Client: My target is bacterial 2-C-methyl-D-erythritol 2,4-cyclodiphosphate synthase, and my binder is a nanobody.

Target sequence: MYAGIGYDVHRFVENRKLILGGVCFDHPLGLSGHSDADVILHAVGDAILGAASLGDIGELFPDTDDKWKGISSRILLDKIIELVNEKGLFVNNVDIIYIAQEPKISKKKKEMEQRISEILKVDIERVNVKATTTEGLGSIGRSEGAAAQAIATLTHK

Starting nanobody: QVQLQESGGGLVQAGDSLRLSCTTSGSTVIIVTMGWFRQAPGEEREFGASITIFGSTIYADSVKGRFTISRDNAKNTVYLQMNSLKAEDTAVYYCAAHTKGLSRYIEDYQYWGQGTQVTVSS

Structure prediction before any mutation:
């Protein structure tokens, strides 16, 4: 069994949709980025790449390459799964923490877990999404951005 | 063992174009990134360009706009299209590969070809 970790952070900005775990949220601010800035899917992608020893998402899909401009993070994660499966590795489980003051995600956790499990091709029980604030501390506590942390485990089939 | 074989080098005049190819064989690992480095006489081997299995690219400033790297995953081949060649492009061009994402650093590349000579006359 192989394990990897991922961490990602994006700044809140006006005039962008907020997409977390593949689910669109009704929120006045979205996250800044070259892609759709889904901080959860990025952290999951990095965790999976780390577990497979394939580097990180920024090395595979750099912000400096216009090929990825505006792309859905779901598509990036699909490509990561394809590459990992070519290496003979398969996602076993992921555990995710969304770190932000807002929005509250509790009403959409199951929808997020469903979308992530479909992308990862695992049973929904293998995906867990949870959240915490930073108690008003630091830049995330001031609502300047949101972060996600993920752990993924991979197995041979 | 992964093996890399360059082809397409030769003698050309300044302003001409040349296309290099590099084919991988014997691979038991997934080659995520392939690249081209070059070494002029008496100089260090320097980064030219690299490309991932997904088509992401980076270029050295000295070749950006004139060289284009591309990749055919089905043929296990990377190409370097070199346009508007200059005398200072004269070098041995080495194909390189490794198992992680984009890098311009020579020490990240695990597998190397024998090199192909490109000579640009004025």
């Amino acid at each position: 069994m192989y394990a990897g970790i991922g961490y990602d952070v994006h700044r809140f900005v006006e005039n962008r949709k907020l997409i977390l775990g593949g689910v669109c949220f009704d929120h006045p601010l979205g996250l800044s980025g070259h892609s759709d800035a889904d901080v959860i899917l990025h952290a999951v992608g990095d965790a999976i790449l780390g577990a497979a020893s394939l580097g990180d998402i920024g090395e595979l899909f750099p912000d400096t390459d216009d090929k990825w401009k505006g792309i859905s993070s779901r598509i990036l994660l699909d490509k990561i799964i394809e590459l990992v499966n070519e290496k003979g590795l398969f996602v076993n489980n992921v555990d995710i923490i969304y770190i932000a003051q807002e929005p509250k995600i509790s009403k959409k956790k199951k929808e997020m877990e469903q979308r992530i499990s479909e992308i990862l091709k695992v049973d929904i029980e293998r995906v867990n999404v949870k959240a915490t604030t930073t108690e008003g501390l630091g830049s995330i506590g001031r609502s300047e951005g949101a972060a996600a942390q993920a752990i993924a485990t991979l197995t041979h089939k | 063992q992964v093996q890399l074989q360059e082809s397409g080098g030769g003698l050309v005049q300044a302003g001409d174009s040349l296309r290099l190819s590099c084919t991988t064989s014997g691979s038991t690992v997934i080659i995520v990134t392939m690249g081209w480095f070059r070494q002029a006489p008496g100089e260090e081997r320097e980064f030219g360009a690299s490309i991932t299995i997904f088509g992401s690219t980076i270029y050295a400033d000295s070749v950006k706009g004139r060289f284009t790297i591309s990749r055919d995953n089905a043929k296990n081949t990377v190409y370097l299209q070199m346009n508007s060649l200059k005398a200072e492009d004269t070098a041995v061009y080495y194909c390189a590969a490794h198992t992680k994402g984009l890098s311009r650093y020579i020490e990240d590349y695990q597998y190397w070809g024998q090199g192909t000579q490109v000579t640009v006359s004025s």

How does it sit?

Consultant: Every structure and binding change here comes from computer modelling, not measurement. Numbering runs sequentially along each chain, with no antibody scheme.

In CDR2, binder Phe54 nestles against target Phe61, Trp68, Lys79 and Leu83. Binder Ser56 rests on target Pro62 and hydrogen-bonds to Trp68 and the Leu60 backbone, while binder Thr57 makes a backbone hydrogen bond to target Asp65.

In CDR3, Lys100 lies against target Leu54 and Gly55, and binder Leu102 meets target Pro62 and pairs backbones with Glu59. CDR1 adds Ile30, against target Glu86. This design is our first incumbent, the best so far.

Client: What do I30Y and T99S do?

Consultant: Computed binding is essentially unchanged, so the incumbent stays. Binder Tyr30 gives up the packing on target Glu86 and only grazes Lys87. Binder Thr99 brushes target Ser53 and Leu54, and serine brushes just Leu54.

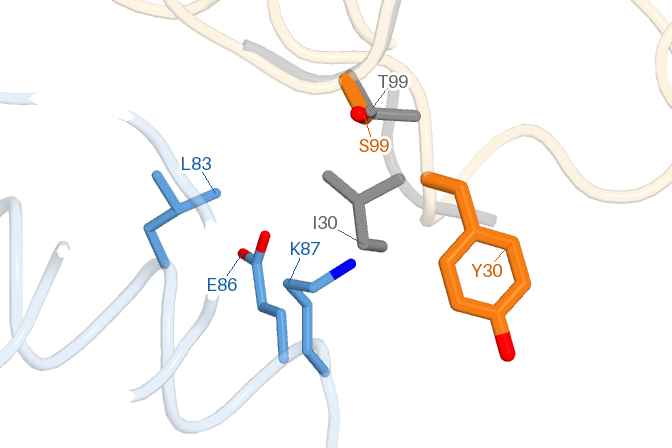
I30Y and T99S with target Leu83, Glu86 and Lys87, showing old side chains in gray, new ones in orange and target residues in blue. These views use one predicted model apiece and draw its polar contacts as dashes; the text follows the consensus of the predictions, so the two can differ.

Client: And F54N with S56T?

Consultant: Computed binding falls sharply. The variant has no reliable pose, so its contacts are unknown. Small, polar asparagine probably cannot replace the ring against target Phe61 and Trp68, though threonine's extra methyl may also interfere.

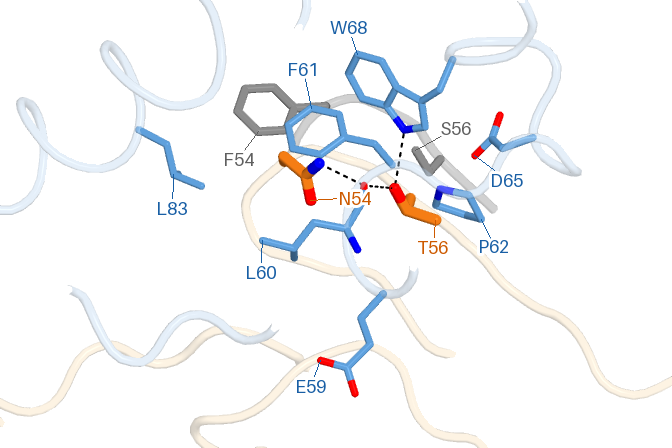
F54N and S56T with target Leu60, Phe61, Pro62, Trp68 and Leu83.

Client: How about S56L with L102Q?

Consultant: They are predicted to destabilize the complex greatly. Both original residues touch target Pro62, and no dependable placement remains. Leucine lacks serine's hydrogen-bonding hydroxyl, and glutamine makes a nonpolar contact polar. Either could be responsible.

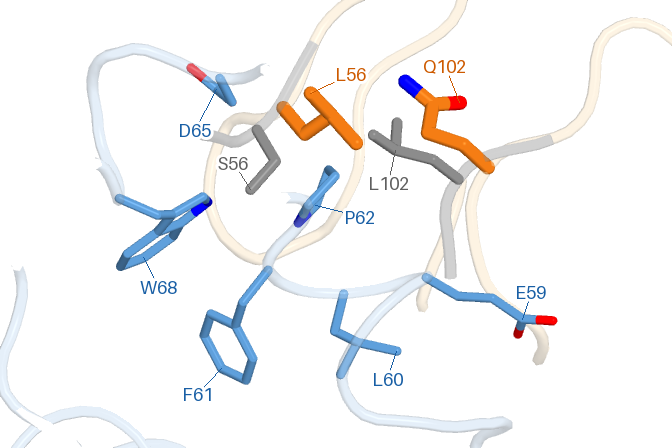
S56L and L102Q with target Glu59, Leu60, Pro62 and Trp68.

Client: What happens with I53V and K100W?

Consultant: Computed binding goes far down, and the pose becomes uncertain. Binder Ile53 has no consistent contact, whereas Lys100 lies along target Leu54 and Gly55. A bulky indole may fit there poorly, but its effect is not isolated.

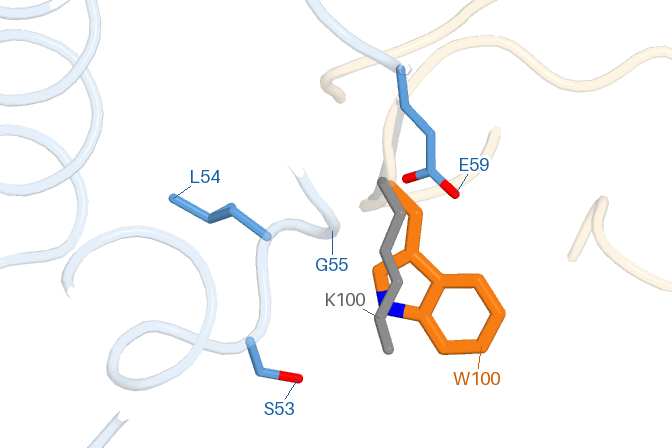
K100W overlaid on the earlier design's pose, with target Ser53, Leu54, Gly55 and Glu59.

Client: And F54K alone?

Consultant: That edit is predicted to destabilize the complex severely. No trustworthy pose emerges, but phenylalanine's partners are largely hydrophobic and include target Lys79. Losing the ring while adding positive charge there is plausibly costly.

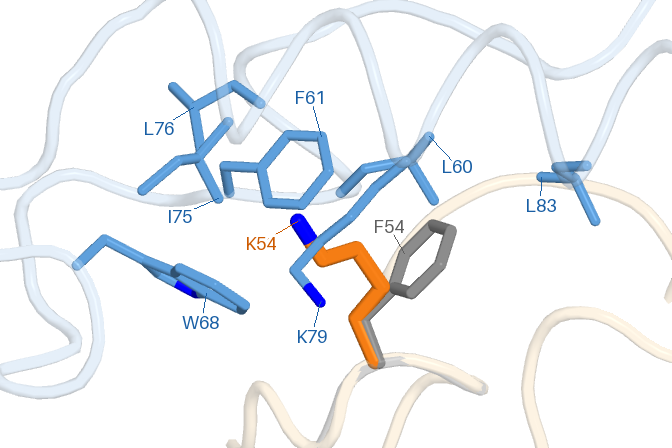
F54K overlaid on the earlier design's pose, with target Phe61, Trp68, Lys79 and Leu83.

Client: What about T99Y with K100V?

Consultant: Computed binding drops steeply. The original pair meets the target loop around Leu54, and the variant cannot be placed with confidence. Valine may lack lysine's reach, or tyrosine may crowd a spot that threonine only skims.

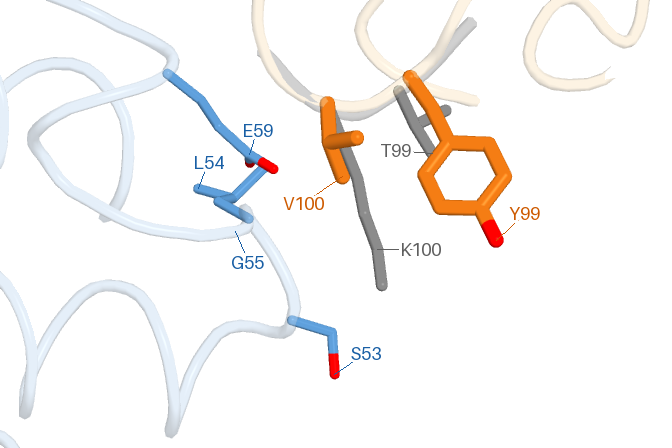
T99Y and K100V with target Ser53, Leu54, Gly55 and Glu59.

Client: How does G55W in the binder fare?

Consultant: Computed binding goes down. The glycine only brushes target Asp65 and Lys67, whereas tryptophan makes a backbone hydrogen bond to Lys67. Binder Ser56 gains packing and a hydrogen bond with target Asp65 but loses its bond to the Leu60 backbone, and binder Thr57 loses its bond to Asp65. The trade apparently costs more than it returns.

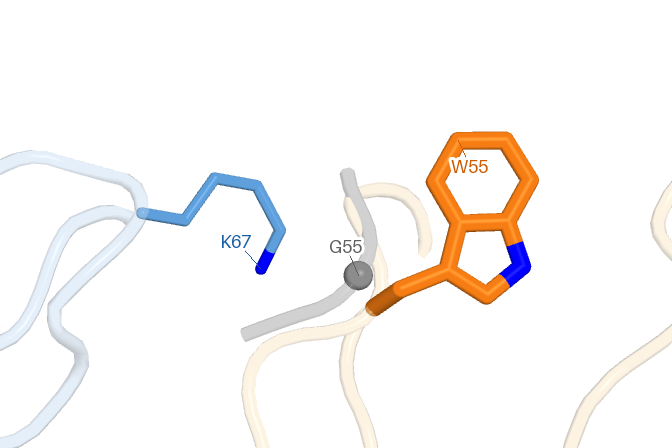
G55W with target Lys67.

Client: And T52K with G55D?

Consultant: The pair is predicted to destabilize the complex strongly, leaving no clear pose. Binder Thr52 lightly touches target Glu59 and Leu60, where lysine may be too long. Aspartate might instead repel target Asp65 or restrict a turn that glycine allows.

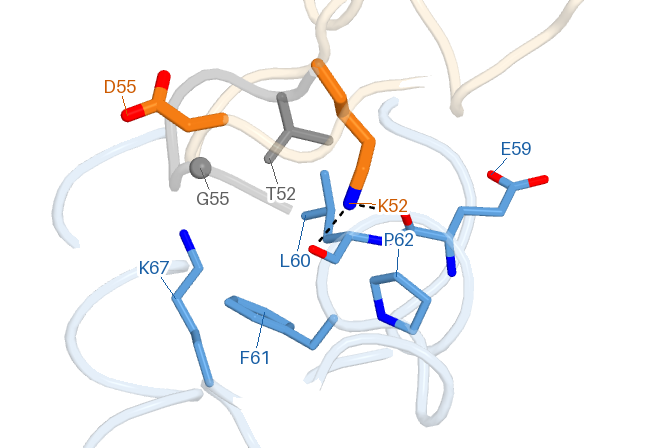
T52K and G55D with target Glu59, Leu60 and Lys67.

Client: What do I30W and I53Y give?

Consultant: They lower computed binding. Binder position 30 shifts its packing from target Glu86 to Lys87. Binder Tyr53, unlike the isoleucine, rests on target Leu83 and hydrogen-bonds to Glu86. These look like gains, so the contacts do not explain the decline.

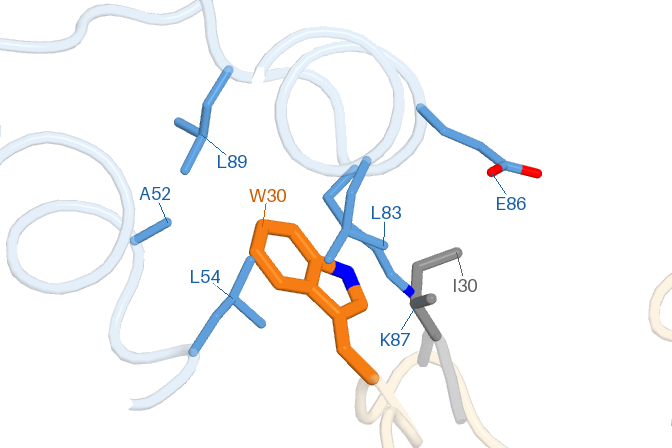
I30W with target Leu54, Leu83, Glu86 and Lys87.

Client: How about V32I with S56G?

Consultant: Computed binding plunges, and the placement is unresolved. Binder Val32 only skims target Leu54, Leu60 and Leu83. Glycine at 56 removes the hydroxyl and loosens the loop, a plausible cause, although the larger isoleucine could contribute.

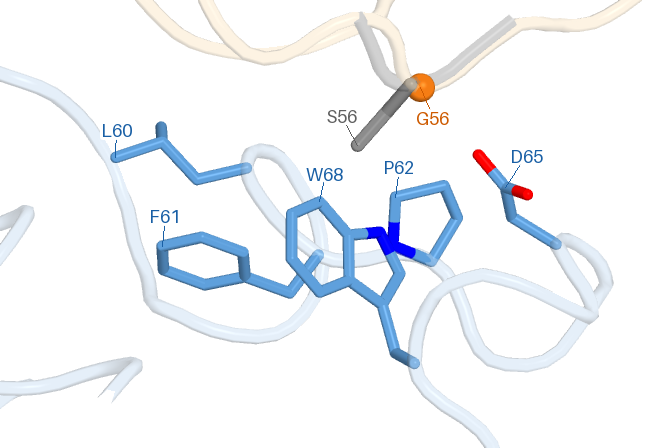
S56G with target Leu60, Pro62, Asp65 and Trp68.

Client: What about T57A with Y105D?

Consultant: This variant is predicted to stabilize the complex and becomes the incumbent, so both edits carry forward. Binder Ala57 loses the backbone bond to target Asp65, and position 105 has no consistent contact before or after.

The gains lie nearby. Binder Phe54 adds a backbone hydrogen bond to target Lys67. Binder Ser56 exchanges its bond to the target Leu60 backbone for packing and a hydrogen bond with Asp65. CDR2 may be settling more favorably, but neither edit can take sole credit.

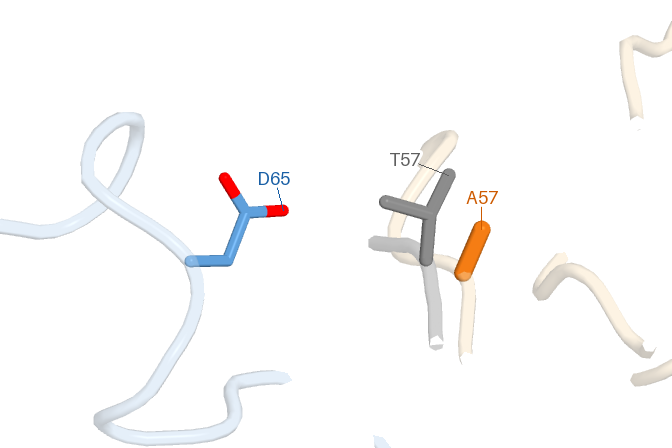
T57A with target Asp65.

Client: On that incumbent, what do K100T and G101Q do?

Consultant: Computed binding goes down heavily, with no credible pose. In the incumbent, Lys100 spans target Ser53, Leu54 and Gly55, while binder Gly101 grazes target Leu54, Glu59 and Leu60. Threonine may be too short, or glutamine may lack room.

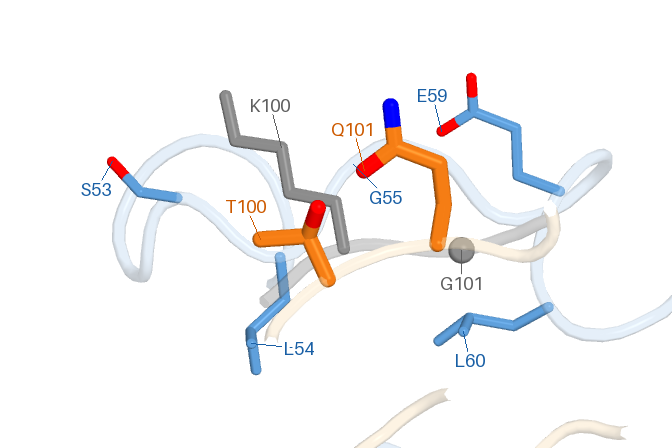
K100T and G101Q with target Ser53, Leu54, Gly55, Glu59 and Leu60.

Client: And F54M?

Consultant: It is predicted to destabilize the complex greatly. The incumbent's phenylalanine contacts target Leu60, Phe61, Trp68, Lys79 and Leu83, while methionine yields no reliable placement. Since lysine also fares badly and methionine keeps the hydrophobicity, the site seems to need the flat aromatic shape.

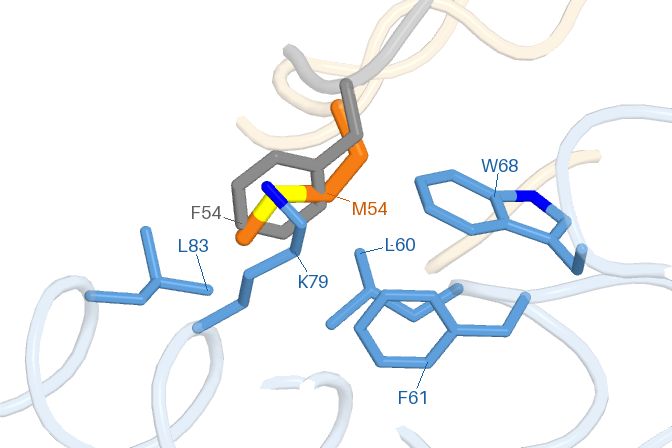
F54M with target Leu60, Phe61, Trp68, Lys79 and Leu83.

Client: What happens with I53M and S56G?

Consultant: Computed binding falls a long way, and the pose is indeterminate. Binder Ile53 only brushes target Glu86, whereas binder Ser56 lies against target Pro62 and bonds to Asp65 and Trp68. Losing serine is the likelier cause, though this pair cannot prove it.

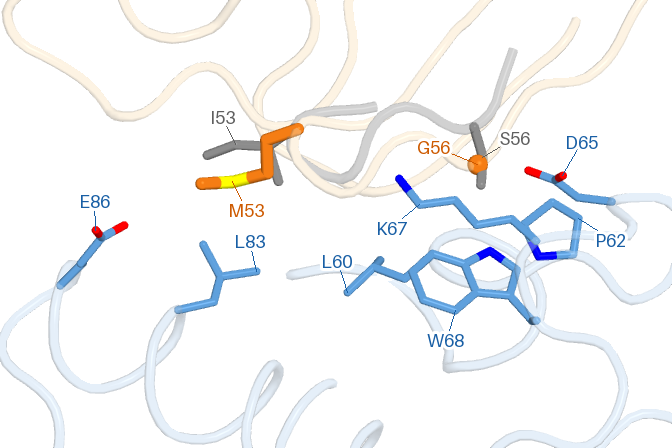
I53M and S56G with target Pro62, Asp65, Trp68, Leu83 and Glu86.

Client: How about T52N with G55W?

Consultant: Computed binding goes up, and both edits join the incumbent. Where threonine merely grazes target Glu59 and Leu60, binder Asn52 hydrogen-bonds to their backbones, a role that suits its amide. Binder Trp55 replaces glycine's faint contacts with a backbone bond to target Lys67.

G55W alone lowers computed binding in the starting design, but the bonds it breaks there are already absent here. The difference could reflect Asn52, the changed background or both.

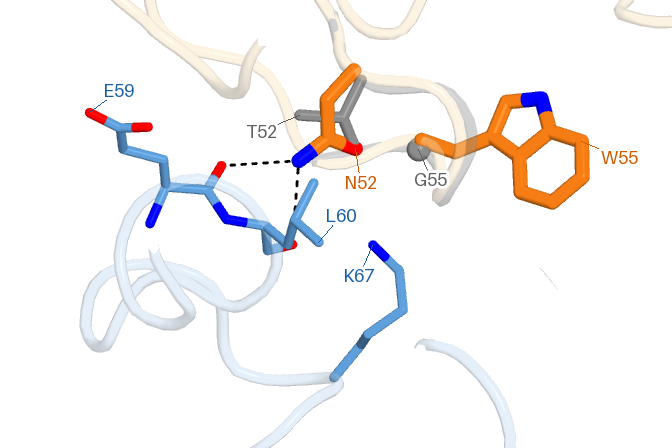
T52N and G55W with target Glu59, Leu60 and Lys67.

Client: And I30L?

Consultant: It is predicted to stabilize the complex, and it is kept. Binder Leu30 retains the packing on target Glu86 and also reaches Leu83. Elsewhere, binder Gly101 gains a backbone-to-backbone hydrogen bond with target Leu54. Moving the side-chain branch outward seems to suit this helix, whereas the aromatic replacements shift toward target Lys87.

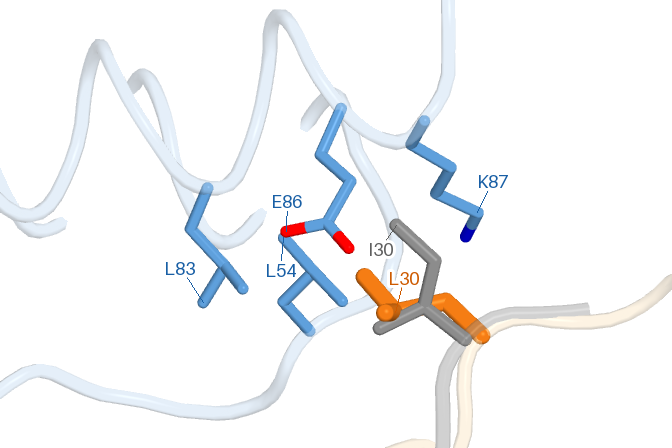
I30L with target Leu54, Leu83, Glu86 and Lys87.

Client: Which design is best overall?

Consultant: The one carrying I30L, T52N, G55W, T57A and Y105D. Its computed binding is far above the start's, and its interface is confidently predicted.

Final sequence: QVQLQESGGGLVQAGDSLRLSCTTSGSTVLIVTMGWFRQAPGEEREFGASINIFWSAIYADSVKGRFTISRDNAKNTVYLQMNSLKAEDTAVYYCAAHTKGLSRDIEDYQYWGQGTQVTVSS

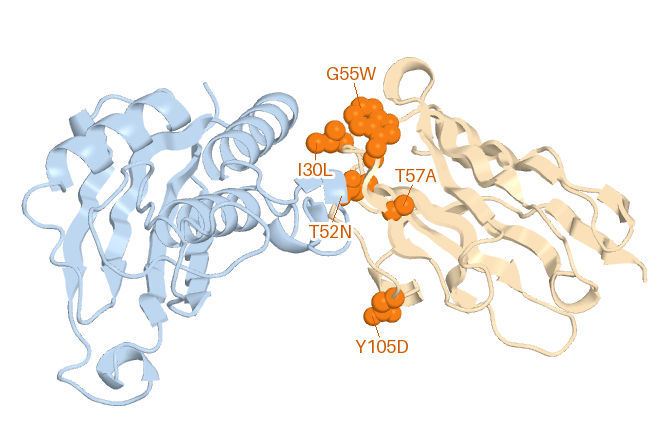
The whole final complex, with the target pale blue, the binder pale orange and side chains that differ from the start as orange spheres.

Client: So what does this target want from a binder?

Consultant: The predictions most clearly favor phenylalanine at binder position 54, against the target patch around Phe61, Trp68 and Leu83. Neither lysine nor methionine substitutes. Around it, they favor compact hydrogen-bonding side chains: Ser56 for target Asp65 and Trp68, and Asn52 for the target backbone at Glu59 and Leu60. In CDR1, they favor leucine at 30, against target Leu83 and Glu86.

In CDR3, they favor keeping long Lys100, small Gly101 and nonpolar Leu102, which together supply packing and backbone pairing. Those preferences, like the ones at 52 and 56, rest on paired edits. Likewise, binder Trp55, Ala57 and Asp105 are supported only in combination.

The predictions argue against losing the ring at 54, replacing Ser56 or Lys100, and assuming that a bigger side chain with more contacts makes a better design.